Biochemist: How does this 67-residue minibinder sit on its target, mycothiol acetyltransferase from Janthinobacterium?

Target: MPAITVRPLTPDDASAYRALRLAGITELPAAFCTTHAAESGLPLAQIAGRLRATSYQIIFGAFDKEQLIGIAGLRREPIAVVHDKASLWSVYVASQARGRGAGRQLVQAAIAHACSVPELARVRLAVVQDNHAALTLYLACGFTLEDSPASDGMLQMQLLLPRPARASAESNVFMKINTLQIPAK

Starting design: MKLETKEQREKAKEFAIKAIKASLEGKSTAEQMAEWIELQKEMKKSPEKRIFENELYNELYDKVVED

The two are predicted to dock like this:
Amino acid sequence: MPAITVRPLTPDDASAYRALRLAGITELPAAFCTTHAAESGLPLAQIAGRLRATSYQIIFGAFDKEQLIGIAGLRREPIAVVHDKASLWSVYVASQARGRGAGRQLVQAAIAHACSVPELARVRLAVVQDNHAALTLYLACGFTLEDSPASDGMLQMQLLLPRPARASAESNVFMKINTLQIPAK
Amino acid sequence: MKLETKEQREKAKEFAIKAIKASLEGKSTAEQMAEWIELQKEMKKSPEKRIFENELYNELYDKVVED
């Protein structure tokens, strides 16, 4: 079985990232909460800037050798009242690459990164209610459903993170975003 | 904060940018934090508002990554 590798993306990955994200939007438009026209209209330089890892955002890619076959983003909430939360977003695996564990590896890499950020207490995500493959993946990675049912056909899920010894204060509220899909094969 | 009109959505974007900049400088007010929470609730009320939410967060993070 060929090994799938996962690493943070960099600005040099911008063209491959955009192509894969647009494929995901075409396949699952409701799940990405955007349109192909809106996303394809972004300048490539803006997308390259998005790929630069910061304390607030990092995007992982899954690779089969040198080919980008999957993506997952992690965004930390930017306002102090919710700084203890991050969102998993933009999770997609190319249809021809499914069934090889790439989605699990991507989600696990994002979780491991979130654990390395001392202020984070949880990771959250939204998933289309009928996307059973994605729901199954997130449950297998340790996410649980939140109590509040979504009113728009989306389910909210969260994963509680281990707390660092010193920085356990300042938990706040909540609120989070993002739509994430990993189509089943 | 309502998101029914283009004007309301533009005001929400302007508010969000100001709130993020204030938060990064350690100058958030209680009013900004409360209004941010209300905006987050509003963005989840319909599929169209979820699209606005996605666009807003993309814009915010594009501007936050300038280090």
């Amino acid at each position: 079985m060929p090994a799938i590798t996962v690493r943070p993306l960099t600005p040099d990955d911008a063209s491959a990232y955009r192509a894969l994200r647009l494929a995901g939007i075409t396949e699952l438009p409701a799940a990405f909460c955007t349109t192909h026209a809106a996303e394809s209209g972004l300048p490539l330089a803006q997308i390259a800037g998005r790929l630069r890892a910061t304390s607030y955002q990092i995007i992982f890619g899954a690779f089969d050798k040198e080919q980008l076959i999957g993506i997952a983003g992690l965004r930390r909430e930017p306002i102090a009242v919710v700084h203890d939360k991050a969102s998993l977003w933009s999770v997609y695996v190319a249809s021809q690459a499914r069934g090889r564990g790439a989605g699990r590896q991507l989600v696990q890499a994002a979780i491991a990164h979130a654990c390395s950020v001392p202020e984070l207490a949880r990771v959250r995500l939204a998933v289309v209610q009928d996307n059973h493959a994605a729901l199954t993946l997130y449950l297998a990675c340790g996410f649980t459903l939140e109590d509040s049912p979504a009113s728009d056909g989306m389910l909210q899920m969260q994963l509680l993170l281990p707390r660092p010894a010193r920085a356990s204060a300042e938990s706040n509220v909540f609120m989070k975003i993002n739509t994430l899909q990993i189509p089943a094969k | 904060m309502k998101l029914e009109t283009k004007e309301q959505r533009e005001k929400a974007k302007e508010f969000a940018i100001k709130a993020i900049k204030a938060s990064l400088e350690g100058k958030s007010t209680a009013e900004q934090m409360a209004e941010w929470i209300e905006l987050q609730k509003e963005m989840k009320k319909s599929p169209e508002k979820r699209i606005f939410e996605n666009e807003l967060y993309n814009e915010l993070y594009d501007k936050v990554v300038e280090d």

Structural biologist: The binder's first two helices meet the target loop from Pro78 to Val81. Helix 3 reaches target Cys33, Arg75 and Glu77, and forms salt bridges from binder Arg50 to target Asp152 and from binder Asp62 to target Arg50. Every structure and binding outcome here comes from computation, not experiment.

Biochemist: What does Q40L do in helix 2?

Structural biologist: Binder Gln40 only grazes target Glu77 and Val82. With leucine, predicted binding is greatly reduced. No reliable bound arrangement emerges, a loss those faint contacts don't explain.

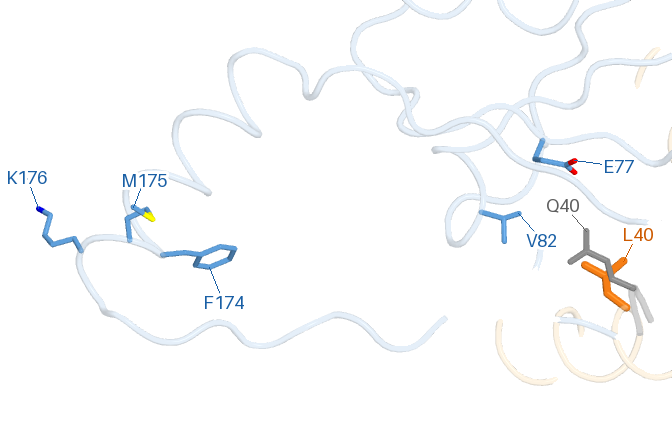
Q40L near target Glu77 and Val82, with the old side chain gray, the new one orange and target residues blue. Throughout, dashed lines are the polar contacts of just the one model drawn; some don't hold up in repeat predictions, and the text doesn't count them.

Biochemist: And Q40I, replacing the same glutamine?

Structural biologist: Predicted binding is essentially unchanged. Isoleucine makes no lasting target contact. Glutamine's amide therefore seems dispensable, and leucine's problem may be shape more than hydrophobicity. Gln40 stays.

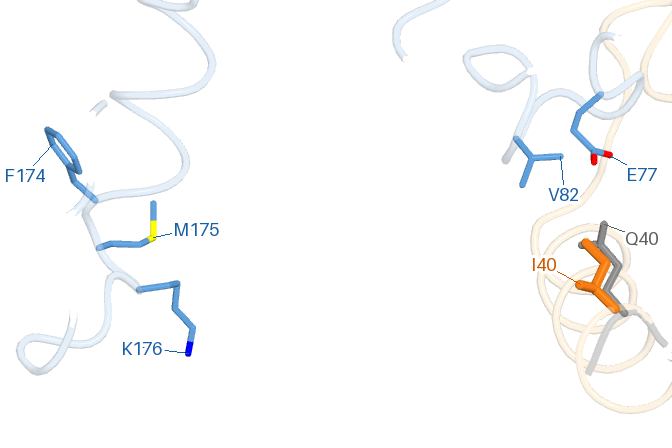
Q40I beside target Glu77 and Val82.

Biochemist: What about V65L, in the loop after helix 3?

Structural biologist: Binder Val65 has no consistent contact with the target. The substitution is predicted to strengthen binding. Leu65 rests against target Tyr56 and Pro78, and binder Trp36 also gains contact with that proline. The longer side chain probably reaches a nonpolar patch that valine misses. This variant becomes the parent, the design on which further substitutions are made.

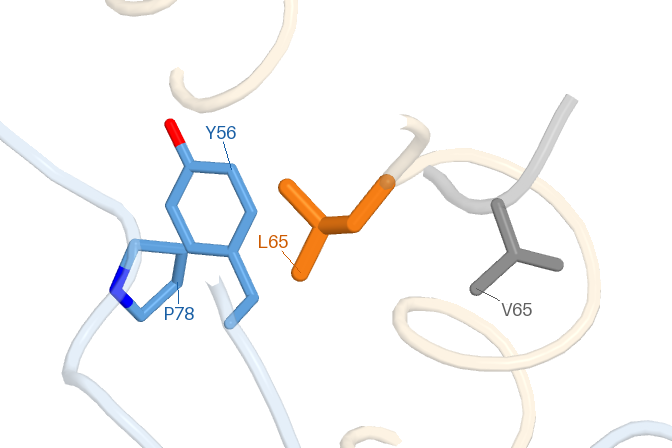
V65L with target Tyr56 and Pro78, the old binder overlaid on the new pose.

Biochemist: How does Y61T fare in helix 3?

Structural biologist: Binder Tyr61 lies against target Tyr56, Gln57 and Arg75 and hydrogen-bonds to the backbone of target Arg76. The variant scores about level with the parent. Threonine just brushes target Arg50 and Gln57. Binder Tyr57 gains packing against target Arg75, while binder Arg50 loses its salt bridge. Gains may offset losses, and the substitution is not kept.

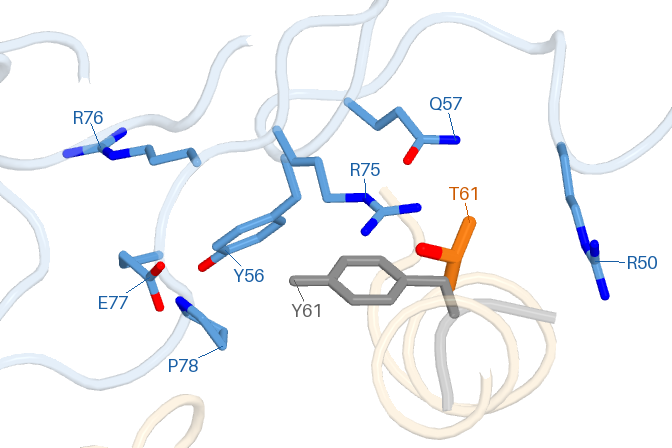
Y61T among target Arg50, Tyr56, Gln57 and Arg75.

Biochemist: What happens with the charge reversal E66K?

Structural biologist: Glu66, in the binder's terminal loop, lightly touches target Tyr56. Predicted binding is improved with lysine, and it is carried forward. The contacts don't account for this: Lys66 sits near the like charge of target Arg52, and binder Asn58 loses its packing against target Arg50.

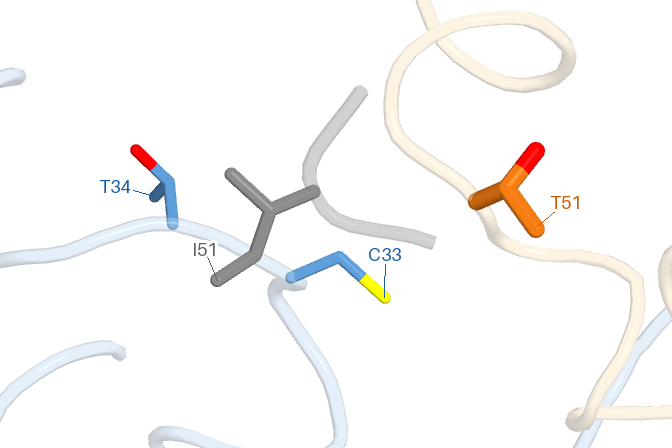
I51T near target Cys33 and Thr34.

Biochemist: Where does I51T fall relative to that substitution?

Structural biologist: It precedes E66K, so its parent carries V65L alone. Ile51, in binder helix 3, presses against target Cys33. With threonine, predicted binding is much weaker, and the complex cannot be placed with confidence. A smaller, polar side chain probably covers the cysteine poorly. Ile51 is retained, so E66K builds on that same V65L parent.

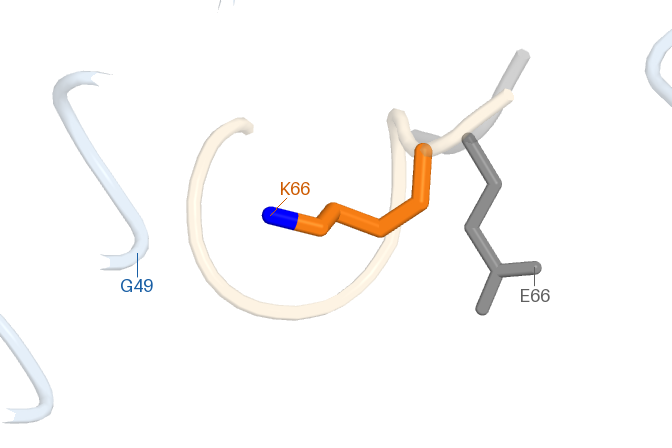
E66K shown with target Gly49.

Biochemist: With Leu65 and Lys66 in place, what does I20V do?

Structural biologist: Ile20, in binder helix 1, contacts target Pro78 and Ile79. The variant scores above the parent and replaces it. Valine keeps the proline contact, while binder Tyr57 now meets that proline too and binder Asn58 regains target Arg50. Trimming one carbon may let the neighboring helix settle closer while keeping this site nonpolar.

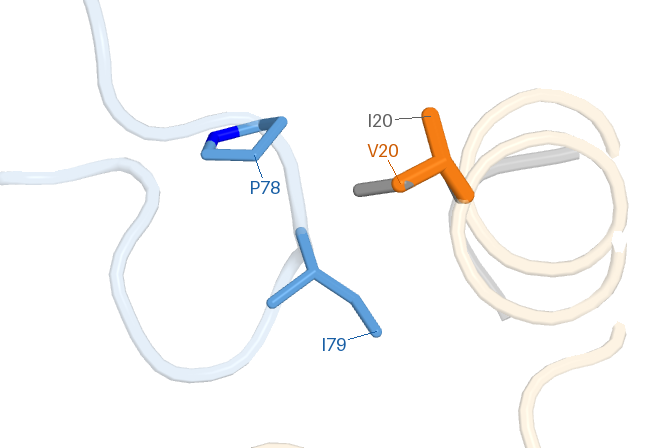
I20V against target Pro78 and Ile79.

Biochemist: And L24K, a turn along that helix?

Structural biologist: Binder Leu24 leans on target Tyr56. Lysine leaves predicted binding about the same. It only skims the ring, which suggests this packing contributes little. The parent keeps Leu24.

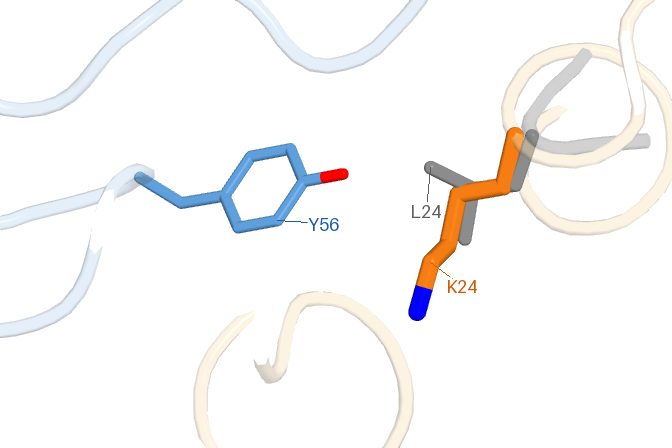
L24K next to target Tyr56.

Biochemist: What does Y57H change in helix 3?

Structural biologist: Binder Tyr57 hydrogen-bonds to target Glu77 and touches target Pro78. Predicted binding is practically unchanged. Histidine instead packs against and hydrogen-bonds to target Arg75, while binder Asn54 loses its hydrogen bond to the backbone of target Cys33. One polar ring appears to stand in for another by switching partners. The binder keeps its tyrosine.

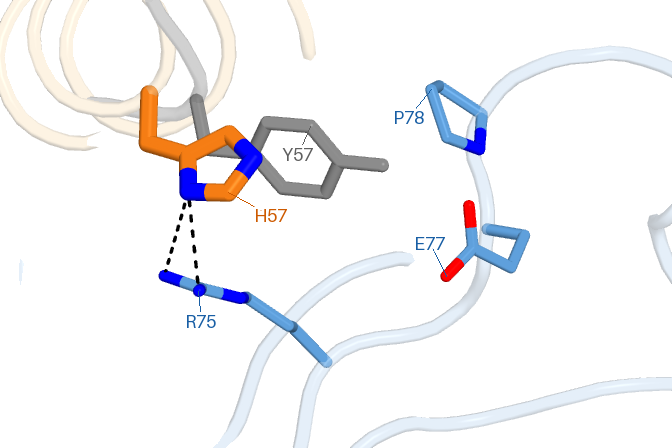
Y57H with target Arg75, Glu77 and Pro78.

Biochemist: How about D62Q, further along helix 3?

Structural biologist: Binder Asp62 hydrogen-bonds to target Gln46 and lies against target Arg50, forming a salt bridge. Glutamine is predicted to weaken binding sharply, and no dependable pose remains. Its amide can still make hydrogen bonds, but it is longer and neutral, so losing the charge pair is a likely cause. Asp62 stays.

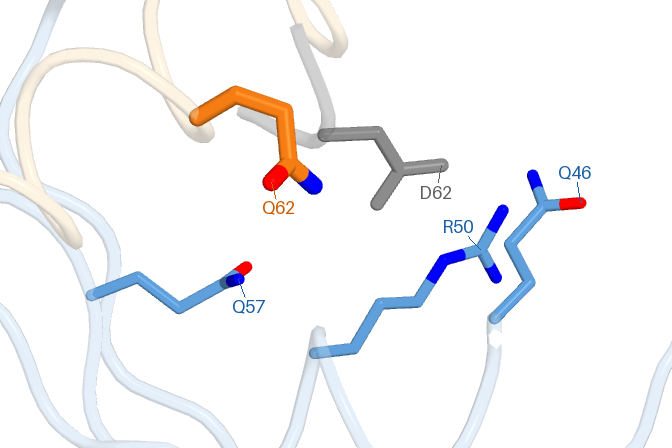
D62Q overlaid on the parent's pose, with target Gln46, Arg50 and Gln57.

Biochemist: What comes of S23I in helix 1?

Structural biologist: Binder Ser23 touches target Ile79 and hydrogen-bonds to the backbone of target Ala80. This variant scores below the parent and is set aside. Isoleucine contacts both residues but has no hydroxyl, and the added packing apparently fails to replace the hydrogen bond.

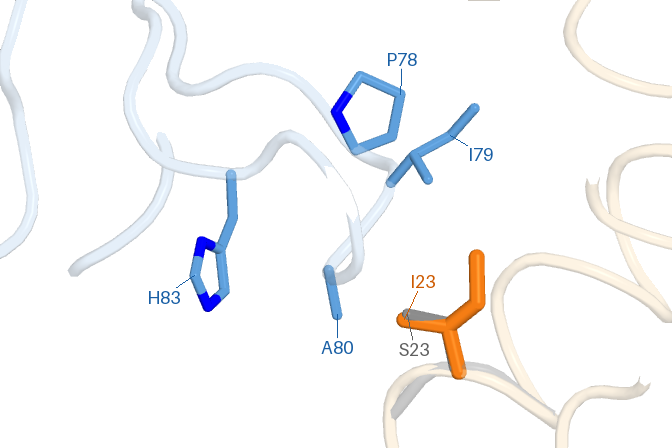
S23I beside target Ile79 and Ala80.

Biochemist: And S23T, at that same serine?

Structural biologist: Predicted binding holds roughly steady. Threonine keeps the backbone hydrogen bond and packs against target Ile79, Ala80 and His83, while binder Tyr57 adds packing with target Glu77. Together, the two variants suggest that the hydroxyl matters more than extra bulk. Ser23 remains in the parent.

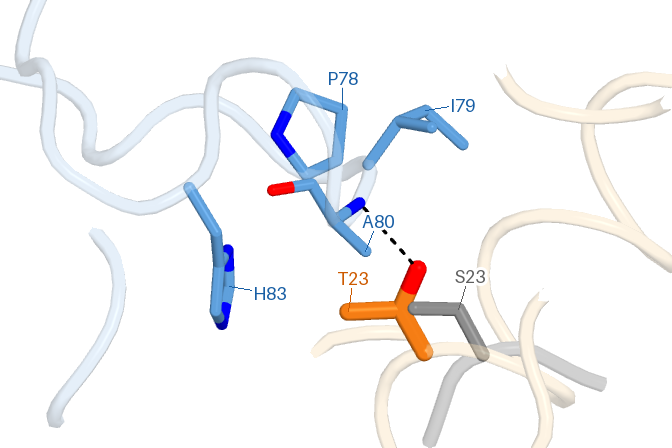
S23T with target Ile79, Ala80 and His83.

Biochemist: What does D62Y do?

Structural biologist: It replaces the binder aspartate that engages target Gln46 and Arg50. Predicted binding is reduced, though less severely than with glutamine. Tyrosine lies against target Gln46 and Gly49, but the salt bridge is gone and binder Asn58 no longer packs against target Arg50. The ring's packing may partly compensate for the missing charge. Asp62 is kept.

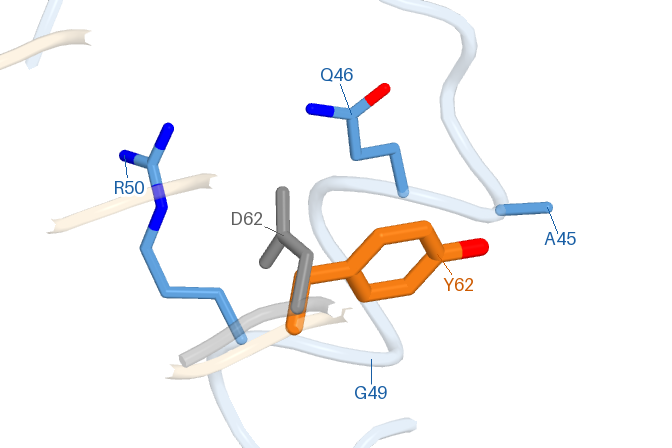
D62Y near target Gln46, Gly49 and Arg50.

Biochemist: How does Y61T fare now that the parent also carries Lys66 and Val20?

Structural biologist: Binder Tyr61 still contacts target Tyr56, Gln57, Arg75 and the Arg76 backbone. This time predicted binding is stronger, and the variant becomes the parent. Threonine again only grazes target Arg50 and Gln57. Binder Tyr57 shifts its packing from target Pro78 to Arg75 and Glu77, and binder Asn54 loses packing against target Cys33. Unlike before, the salt bridge from binder Arg50 survives, which may explain why the same substitution fares differently in this background.

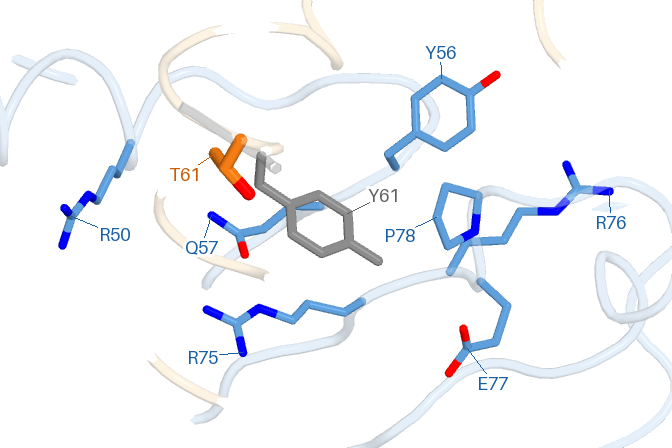
Y61T in the later parent, among target Arg50, Gln57, Arg75 and Glu77.

Biochemist: What about R50V in the binder's helix 3?

Structural biologist: Binder Arg50 lies along target Cys33 and Met154 and pairs with target Asp152. The variant scores far below the parent and is dropped. It has no convincing bound pose, probably because valine supplies neither the reach nor the positive charge.

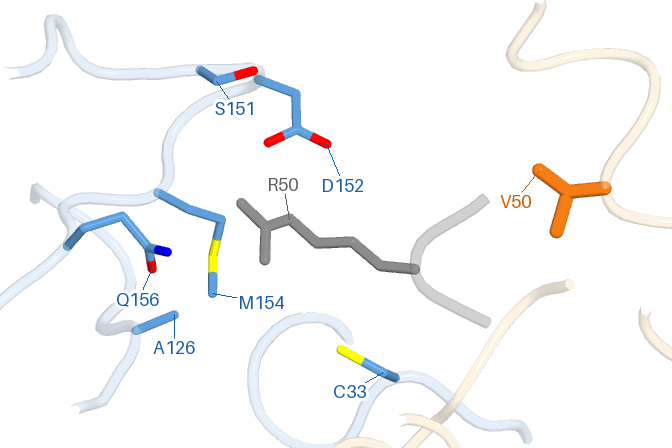
R50V overlaid on the parent's pose, with target Cys33, Asp152 and Met154.

Biochemist: Which design ranks best overall?

Structural biologist: The one combining I20V, Y61T, V65L and E66K. Its predicted binding is much stronger than the starting design's, and its interface is modelled with confidence.

Final design: MKLETKEQREKAKEFAIKAVKASLEGKSTAEQMAEWIELQKEMKKSPEKRIFENELYNELTDKVLKD

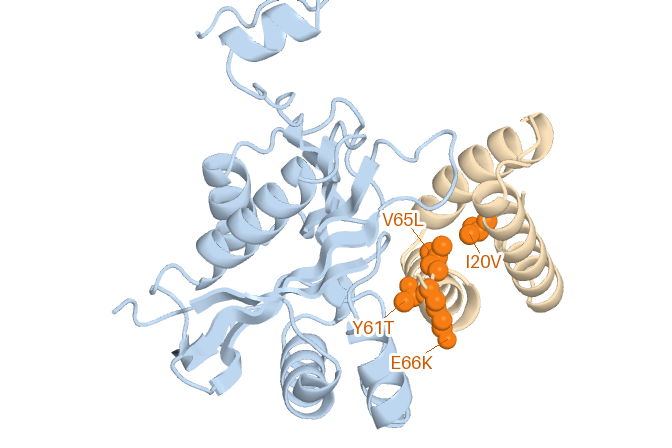
The final complex, with the target pale blue, the binder pale orange and side chains that differ from the start as orange spheres.

Biochemist: So what does this target want from a binder?

Structural biologist: The predictions favor complementary charges on helix 3: binder Arg50 facing target Asp152, and binder Asp62 facing target Arg50 and Gln46. They also favor nonpolar side chains of suitable size, with binder Ile51 on target Cys33, binder Leu65 reaching target Tyr56 and Pro78, and the compact binder Val20 beside that proline. Binder position 23 is best served by a small hydroxyl side chain, serine or threonine, that can bond to the target's Ala80 backbone.

Binder positions 24 and 57 tolerate lysine and histidine, respectively. Binder Thr61 helps only in the later background, and Lys66 is favored without a clear structural reason. The predictions argue against removing either salt bridge's charged side chain, placing threonine at binder position 51, trading the hydroxyl at 23 for bulk, or putting leucine at 40.